Reading a nanobody's interface with a tRNA synthetase domain protein

A phenylalanine on a helix near the end of the target chain offers a broad, greasy face to a binder, with the edge of a strand and a lysine close by. The target is a Methionyl/Leucyl tRNA synthetase domain-containing protein from Bacteroidota, possibly a single domain of it, and the binder is a nanobody. All structures and binding outcomes here are computed predictions, not assay measurements.

The target sequence is MEKYISLSVKCPFCGRSLMDHEELIHGKPSIKLNIQTKNNRGTIYLCSIYECYDYKTEESLTENEIVEFSCPHCNKVLNTKDMCQTCNAPMVSLLLKTGGKVSLCSRTGCANHYVAFEDLSTELRKFYETFGS

The starting nanobody is QVQLVESGGGLVQAGGSLRLSCAASGFTSDNVIMHWYRQAPGKEREWVAAIELKSGSTHYADSVKGRFTISRDNAKNTVYLQMNSLKPEDTAVYYCNVEILLNESISLNYWGQGTQVTVSA

Here is the predicted structure of the unmutated complex.
């Protein structure tokens, strides 16, 4: 039986949901963001499953290119000054509705990302008490 | 532990009906949404219908509204998809999905193995 964790995220600036329920990846709503590279502007849809790095975009992205991400609702740039530990590109920051942080690397082809839950122990405790390991 | 068993698929003529079943256990009904998805050959999996187990609220994709009905039998821990007025375009493997909401941001997902529905012209 297939089992995974899905995430729902919002913009850290305007607070609006970034989930797109029409563009699905592995059966779950995607995370919709605007992108800009040196030569291209467009939309990207990221997999919302924890540890899933799949994405969809109509734009032609060059490998190892740093992409500028922005909120499709408020147009604020989401790239931060925090640098990827693997490839030294700026990290992109999104929020969970519960106040946790989701970070992903802005360089194409880099799979570095992490999730920091501010209430992680409480949510994990609920999971294990209700549904086991 | 979560367990899912789908059944009820088969071959049916266009205009006919089938009822799919998903027997699901290993969780309480609080904060649980049961879904049906389908995947036709060469296509991505698409969402079909959902029911919130606590409230009984139901939701449908536009392509199936008025033809499909999702329902539950809490005594049997079973969710049903009644499919009426079937079309060849409904041909797909139908998957039961249990979504357990830990909070507004995080859900756990469990998938069944699927049941084949084939609608002949």
């Amino acid at each position: 039986m297939e089992k995974y964790i899905s995430l729902s995220v919002k913009c850290p600036f305007c607070g609006r949901s970034l989930m797109d329920h029409e563009e699905l990846i592995h059966g779950k709503p995607s995370i919709k963001l605007n992108i800009q590279t040196k030569n291209n502007r467009g939309t990207i849809y990221l997999c919302s499953i924890y540890e899933c790095y799949d994405y969809k975009t109509e734009e032609s992205l060059t490998e190892n290119e740093i992409v500028e991400f922005s909120c499709p609702h408020c147009n604020k740039v989401l790239n931060t000054k925090d640098m990827c530990q693997t490839c030294n590109a700026p990290m992109v920051s999104l929020l969970l509705k519960t106040g946790g942080k989701v970070s992903l690397c802005s360089r194409t082809g880099c799979a570095n990302h992490y999730v920091a839950f501010e209430d992680l122990s409480t949510e994990l405790r609920k999971f294990y008490e209700t549904f086991g390991s | 532990q979560v367990q899912l068993v789908e059944s009820g698929g088969g071959l049916v003529q266009a205009g006919g009906s089938l009822r799919l079943s998903c027997a699901a256990s290993g969780f309480t009904s609080d904060n649980v949404i049961m879904h049906w998805y389908r995947q036709a050959p060469g296509k991505e999996r698409e969402w079909v219908a959902a029911i919130e187990l606590k409230s009984g609220s139901t939701h449908y994709a536009d392509s199936v509204k008025g033809r499909f009905t999702i329902s539950r039998d809490n005594a049997k821990n079973t969710v049903y998809l009644q499919m009426n007025s079937l079309k060849p375009e409904d041909t797909a493997v139908y998957y039961c999905n249990v979504e357990i909401l830990l909070n507004e941001s995080i859900s756990l997902n469990y998938w069944g193995q699927g049941t084949q529905v084939t609608v002949s012209a």

Residues are numbered sequentially along each chain, without an antibody numbering scheme. In the starting model, the binder's CDR3 loop pairs backbone to backbone with target Tyr4, Ser6 and Ser8, and rests hydrophobic side chains against target Phe127 and Phe131. Each mutant is made from, and compared with, the best design so far, called the template.

Does Thr28Ile/Ser105Thr/Asn109Tyr gain or lose predicted affinity? It loses affinity. In CDR3, Ser105 lies against target Leu96 and hydrogen-bonds to the backbone of Lys97 and Thr98, while Asn109 hydrogen-bonds to target Ser6 and Lys28. Larger side chains may fit these spots poorly, but the mutant has no reliable pose to confirm it. The binder's Thr28, in CDR1, has no stable contact to lose.

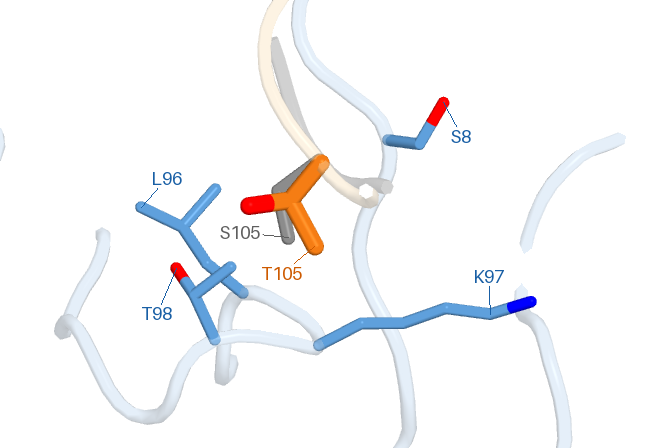
Ser105Thr overlaid on the template's pose, with the old side chain gray, the new one orange, and target Ser8, Leu96, Lys97 and Thr98 blue. Dashes in these pictures mark polar contacts in a single prediction; only those that persist from model to model count as bonds in the text.

Should we expect Ser107Lys/Leu108Phe/Asn109Ser to bind worse than the template? Yes, worse. All three positions run along the target's strand, with Ser107 pairing with target Ser6 and Leu108 touching target Ile5 and Phe127. The mutant cannot be placed with confidence. Phenylalanine may crowd that spot, or serine may be too short to replace the hydrogen bonds of Asn109.

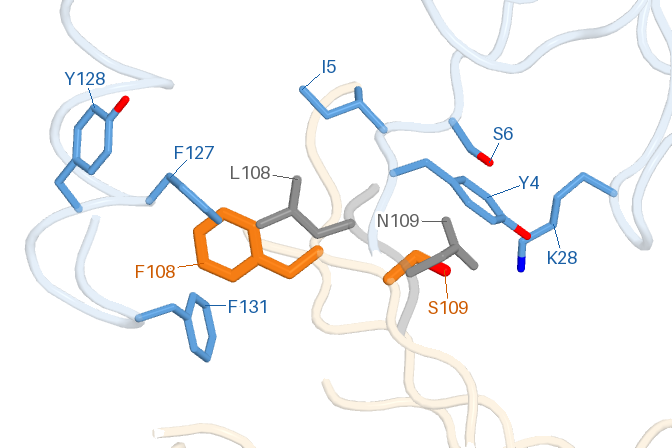
Leu108Phe and Asn109Ser overlaid on the template's pose, near target Tyr4, Ile5, Ser6, Lys28 and Phe127.

Does Ile100Met/Leu102Trp/Ser105Asn tend to improve or spoil predicted binding? It tends to spoil it. In the template's CDR3, Ile100 leans on target Phe131 and Leu102 on target Phe127. Methionine and tryptophan are hydrophobic too, so shape may matter here, though asparagine at 105 could equally be responsible. No dependable pose emerges to settle the matter.

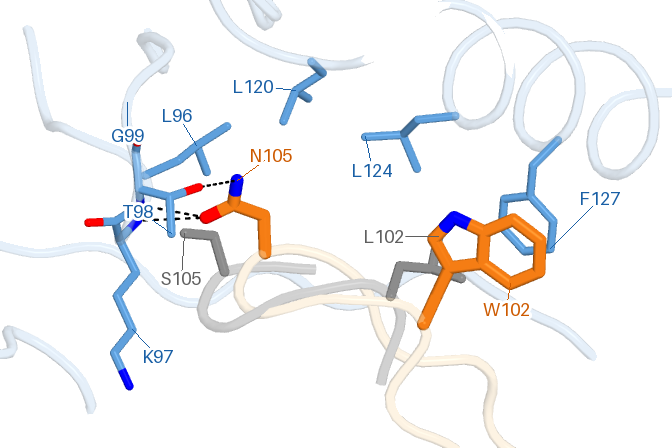
Ser105Asn and Leu102Trp, with target Leu96, Lys97, Thr98, Leu124 and Phe127.

Is Ser107Tyr/Leu108Asn/Asn109Trp a predicted improvement? No, a regression. The edits put a polar amide where leucine meets target Ile5 and Phe127, and flank it with large rings along the paired strand. Lost hydrophobic contact and crowding are both plausible, but the mutant's position on the target is uncertain.

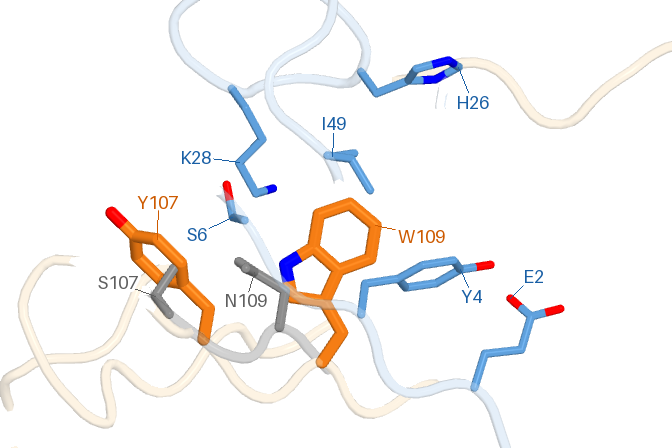
Asn109Trp and Ser107Tyr, with target Tyr4, Ser6, His26 and Lys28.

Does Lys54Arg/Asn103Thr leave predicted binding unchanged? No, binding goes down. The binder's Lys54, in CDR2, makes no lasting contact, whereas Asn103 in CDR3 touches target Thr98 and hydrogen-bonds to Glu123. That makes the shorter, branched threonine the likelier cause, although the edits are not separated and the mutant has no trustworthy pose.

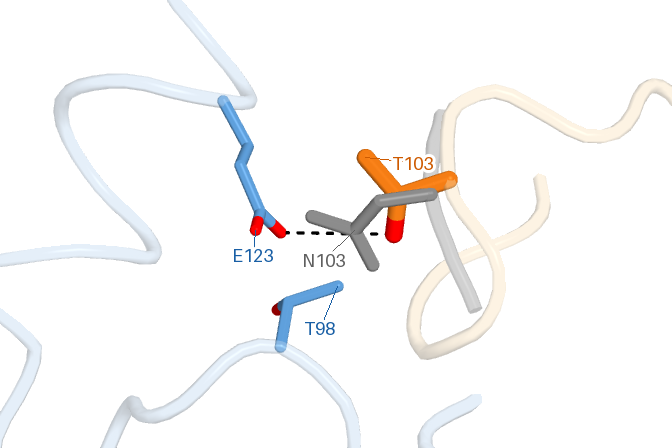
Asn103Thr, with target Thr98 and Glu123.

Is predicted binding up, down or flat after Leu102Arg/Ser105Trp/Asn109His? Down. Arginine brings a charge to the contact with target Phe127, tryptophan replaces a small residue beside target Leu96, and histidine changes the group facing target Ser6 and Lys28. Any of these might be disruptive, and the model offers no firm placement to tell them apart.

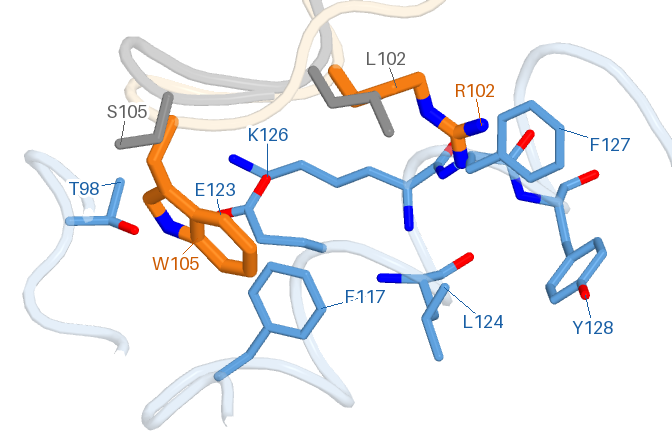
Ser105Trp and Leu102Arg overlaid on the template's pose, near target Thr98, Phe117, Glu123 and Phe127.

Does Glu104Asp/Ser105Ala gain or lose predicted affinity? It gains a great deal. Alanine keeps the backbone pairing with target Ser8 and nestles against Leu96, Lys97 and Thr98, without serine's hydrogen bonds to the latter two. In the neighbouring CDR3 position, Glu104 rests on target Lys97, while the shorter Asp104 only grazes the target. A small nonpolar side chain may suit position 105, consistent with the losses of the threonine, asparagine and tryptophan mutants, but the credit belongs to the pair. Both edits enter the template.

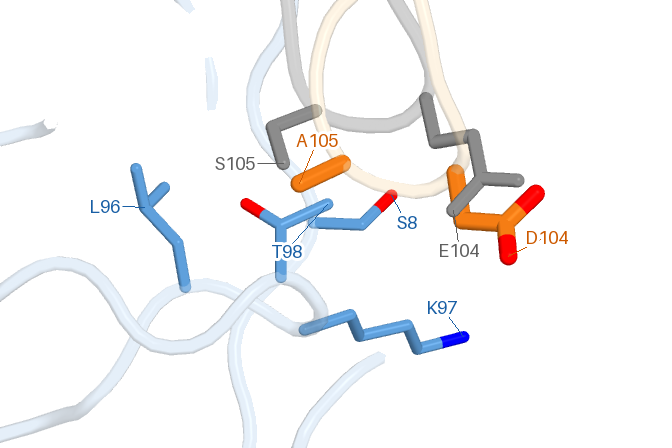
Ser105Ala and Glu104Asp, with target Ser8, Leu96, Lys97 and Thr98.

Should we expect Leu108Ile/Asn109Asp/Tyr110Trp to bind worse than the template? No, it should bind better. Asp109 keeps the backbone pairing with target Tyr4 and trades asparagine's side-chain hydrogen bonds for a salt bridge to target Lys28. Ile108 adds target Lys3 to leucine's contacts, and Trp110 reaches target Phe127 as well as tyrosine's partners, Met1 and Lys3. The charge pairing and wider hydrophobic cover plausibly outweigh a cost, as the binder's framework Trp111 loses its contacts with target Glu2 and its hydrogen bond to Tyr4. All three edits are carried forward.

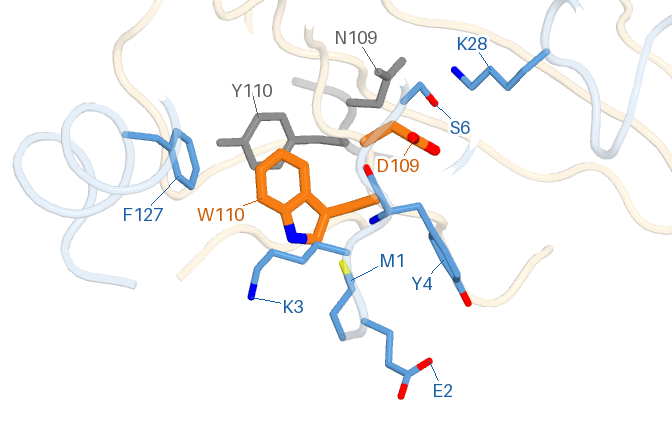
Asn109Asp and Tyr110Trp, with target Met1, Lys3, Tyr4, Lys28 and Phe127.

Does Ser29Phe/Leu53Val/Asn103Asp tend to improve or spoil predicted binding? It tends to improve it. The edited residues' contacts do not explain why. In CDR1, Ser29 brushes target Phe131 but Phe29 has no stable partner, and neither residue at CDR2 position 53 has one. Asp103 loses asparagine's contact with target Thr98 and sits near the like-charged Glu123, normally a drawback. A small shift in the pose may contribute, since the binder's His35 now hydrogen-bonds to target Lys28, and its Tyr37 meets target Tyr4 and moves its hydrogen bond from the backbone of Gly27 to that of His26. This mutant becomes the template.

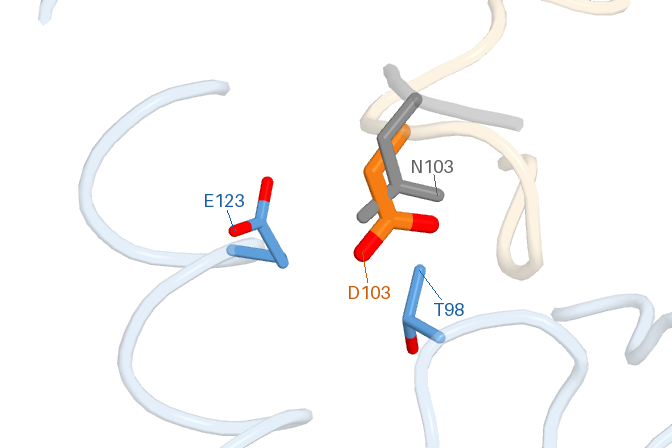
Asn103Asp, with target Thr98 and Glu123.

Is Glu99Tyr/Asp104Ser/Trp110Gln a predicted improvement? No, a large regression. Glu99, at the start of CDR3, forms a salt bridge to target Lys28 that tyrosine cannot make, and glutamine is a poor substitute for the tryptophan ring against target Phe127. Serine also removes the charge near target Lys97. These losses may add up, though no reliable pose shows their effect.

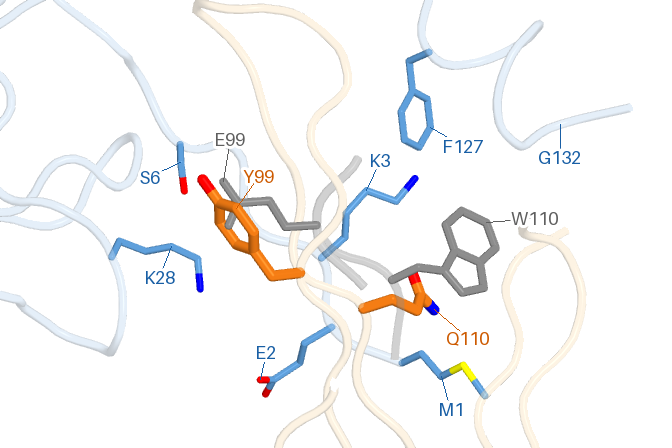
Glu99Tyr and Trp110Gln, with target Met1, Lys3, Lys28 and Phe127.

Does Gly26Ala/Asp103Gly leave predicted binding unchanged? No, binding falls sharply. The binder's Gly26, in CDR1, only skims target Phe131, and Asp103 lies against target Glu123. Removing the like charge is evidently no guarantee of a gain. Adding or removing glycine can change a loop's shape, but with no convincing pose that remains a guess.

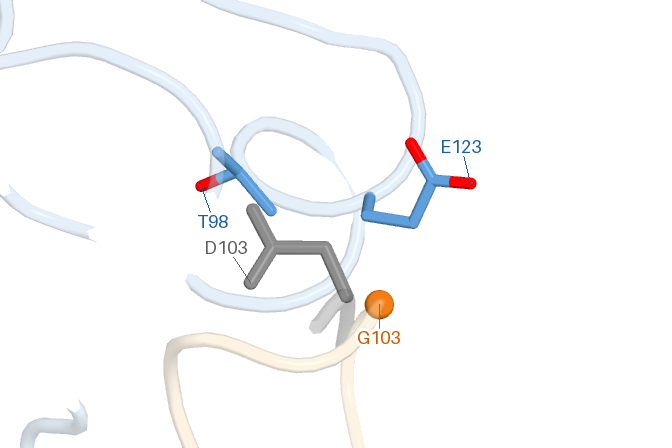
Asp103Gly, with target Thr98 and Glu123.

Is predicted binding up, down or flat after Asp104Glu/Asp109Asn? Far down. Glu104 touches the target as lightly as Asp104 does. Asn109 keeps the backbone pairing with target Tyr4, but hydrogen bonds to Ser6 and Lys28 replace the salt bridge. The binder's His35 also lets go of target Lys28, and a new salt bridge from framework Arg45 to target Glu2 does not make up the difference. The charge at 109 is the more visible explanation, although the edit at 104 may share the blame.

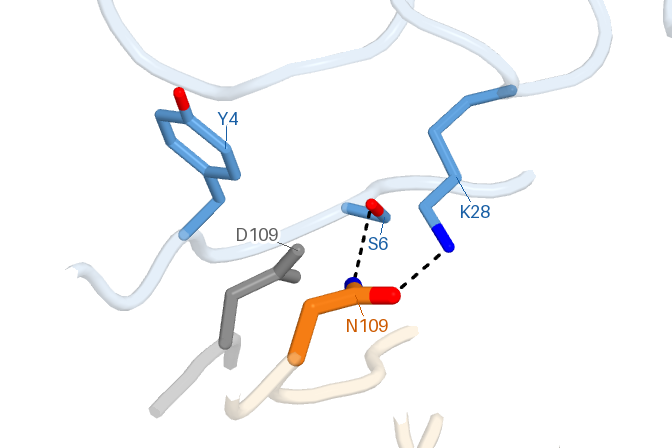
Asp109Asn, with target Tyr4, Ser6 and Lys28.

Does Asp104Glu/Ala105Ser/Asp109Asn gain or lose predicted affinity? It loses heavily. These three residues regain their starting contacts, including Glu104 against target Lys97 and the hydrogen bonds from Ser105 to the backbone of target Lys97 and Thr98. Yet Asn109 again lacks the salt bridge to target Lys28, so extra hydrogen bonds need not mean a better design. Since the other two edits already fare badly without it, serine's own effect is unclear.

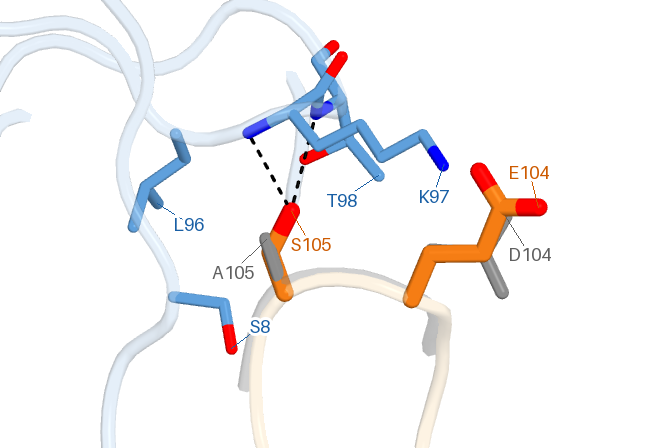
Ala105Ser and Asp104Glu, with target Ser8, Leu96, Lys97 and Thr98.

Should we expect His59Tyr/Ile100Ser/Leu102Phe to bind worse than the template? Yes, much worse. Ile100 spans target Phe127 and Phe131, whereas the small, polar serine reaches only Phe131. Phe102 keeps leucine's contacts with target Glu123 and Phe127 and adds Leu124. In CDR2, tyrosine loses the faint touch of His59 on target Leu24. Thinner cover of the two target rings is a plausible cause.

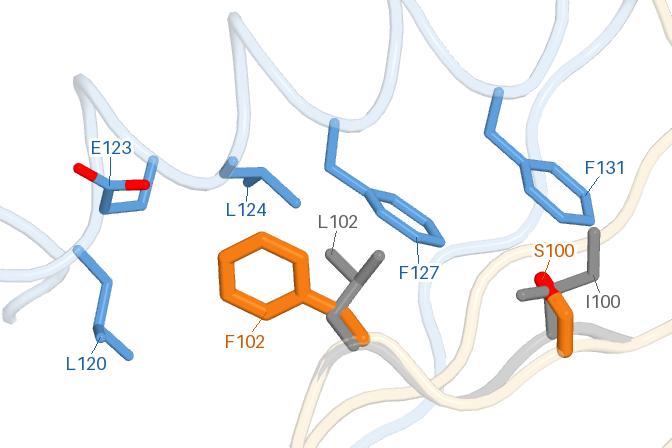
Leu102Phe and Ile100Ser, with target Glu123, Leu124, Phe127 and Phe131.

Does Asp103Arg/Asp104Trp/Trp110Gln tend to improve or spoil predicted binding? It tends to spoil it badly. Arginine could in principle pair with target Glu123, but it arrives with a bulky tryptophan near target Lys97 and the loss of the ring that meets target Phe127. The mutant has no well-defined pose, so arginine alone cannot be judged.

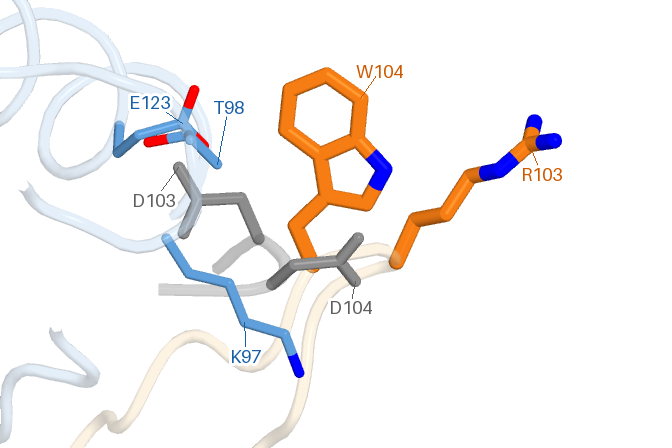
Asp104Trp and Asp103Arg overlaid on the template's pose, near target Lys97, Thr98 and Glu123.

Is Ile100Leu/Leu102Phe/Asp103Val a predicted improvement? No, a steep regression. Leu100 keeps target Phe131 but misses Phe127, Phe102 adds target Lys126 to leucine's contacts, and Val103 hardly reaches target Glu123. Elsewhere, the binder's Trp110 leaves Phe127, and its Val2 and Phe27 leave Phe131. All three new side chains are hydrophobic, so the exact fit against the helix seems to matter more than greasiness alone.

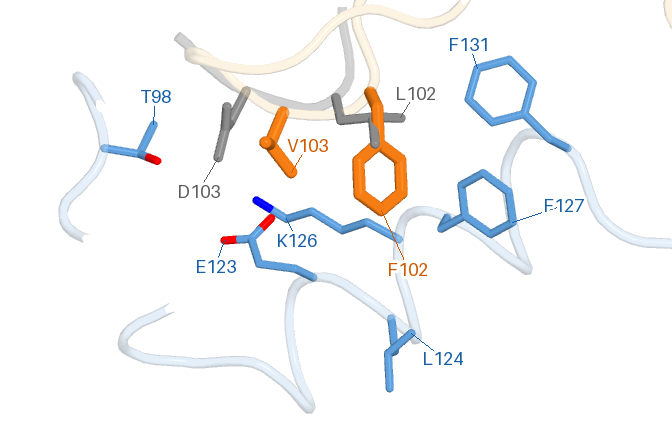
Leu102Phe and Asp103Val, with target Glu123, Lys126, Phe127 and Phe131.

The best design overall carries Ser29Phe/Leu53Val/Asn103Asp/Glu104Asp/Ser105Ala/Leu108Ile/Asn109Asp/Tyr110Trp. It is predicted to bind far better than the start, with moderate confidence in its modelled interface.

Its sequence is QVQLVESGGGLVQAGGSLRLSCAASGFTFDNVIMHWYRQAPGKEREWVAAIEVKSGSTHYADSVKGRFTISRDNAKNTVYLQMNSLKPEDTAVYYCNVEILLDDAISIDWWGQGTQVTVSA

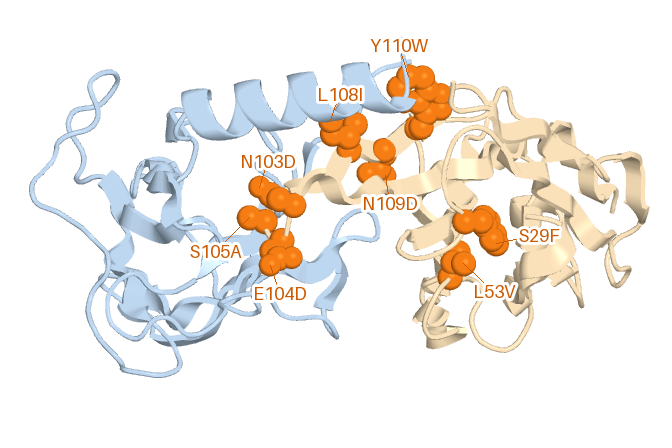
The whole final complex, with the target pale blue, the binder pale orange and the side chains that differ from the start as orange spheres.

For this target, the predictions favor a CDR3 that pairs its backbone at 105, 107 and 109 with target Ser8, Ser6 and Tyr4. They favor acidic Glu99 and Asp109 beside target Lys28, and a small Ala105 against target Leu96, Lys97 and Thr98. Target Phe127 is best covered by Ile100, Leu102, Ile108 and Trp110, with Ile100 also reaching Phe131. Aspartates at binder positions 103 and 104 are worth keeping, although their contacts do not explain why.

Because the edits come in groups, these preferences are inferences. With that caution, the predictions argue against larger side chains at binder position 105, aromatic or charged ones at 102, neutral ones at 99 or 109, and trading the hydrophobic residues at 100, 108 or 110 for polar ones.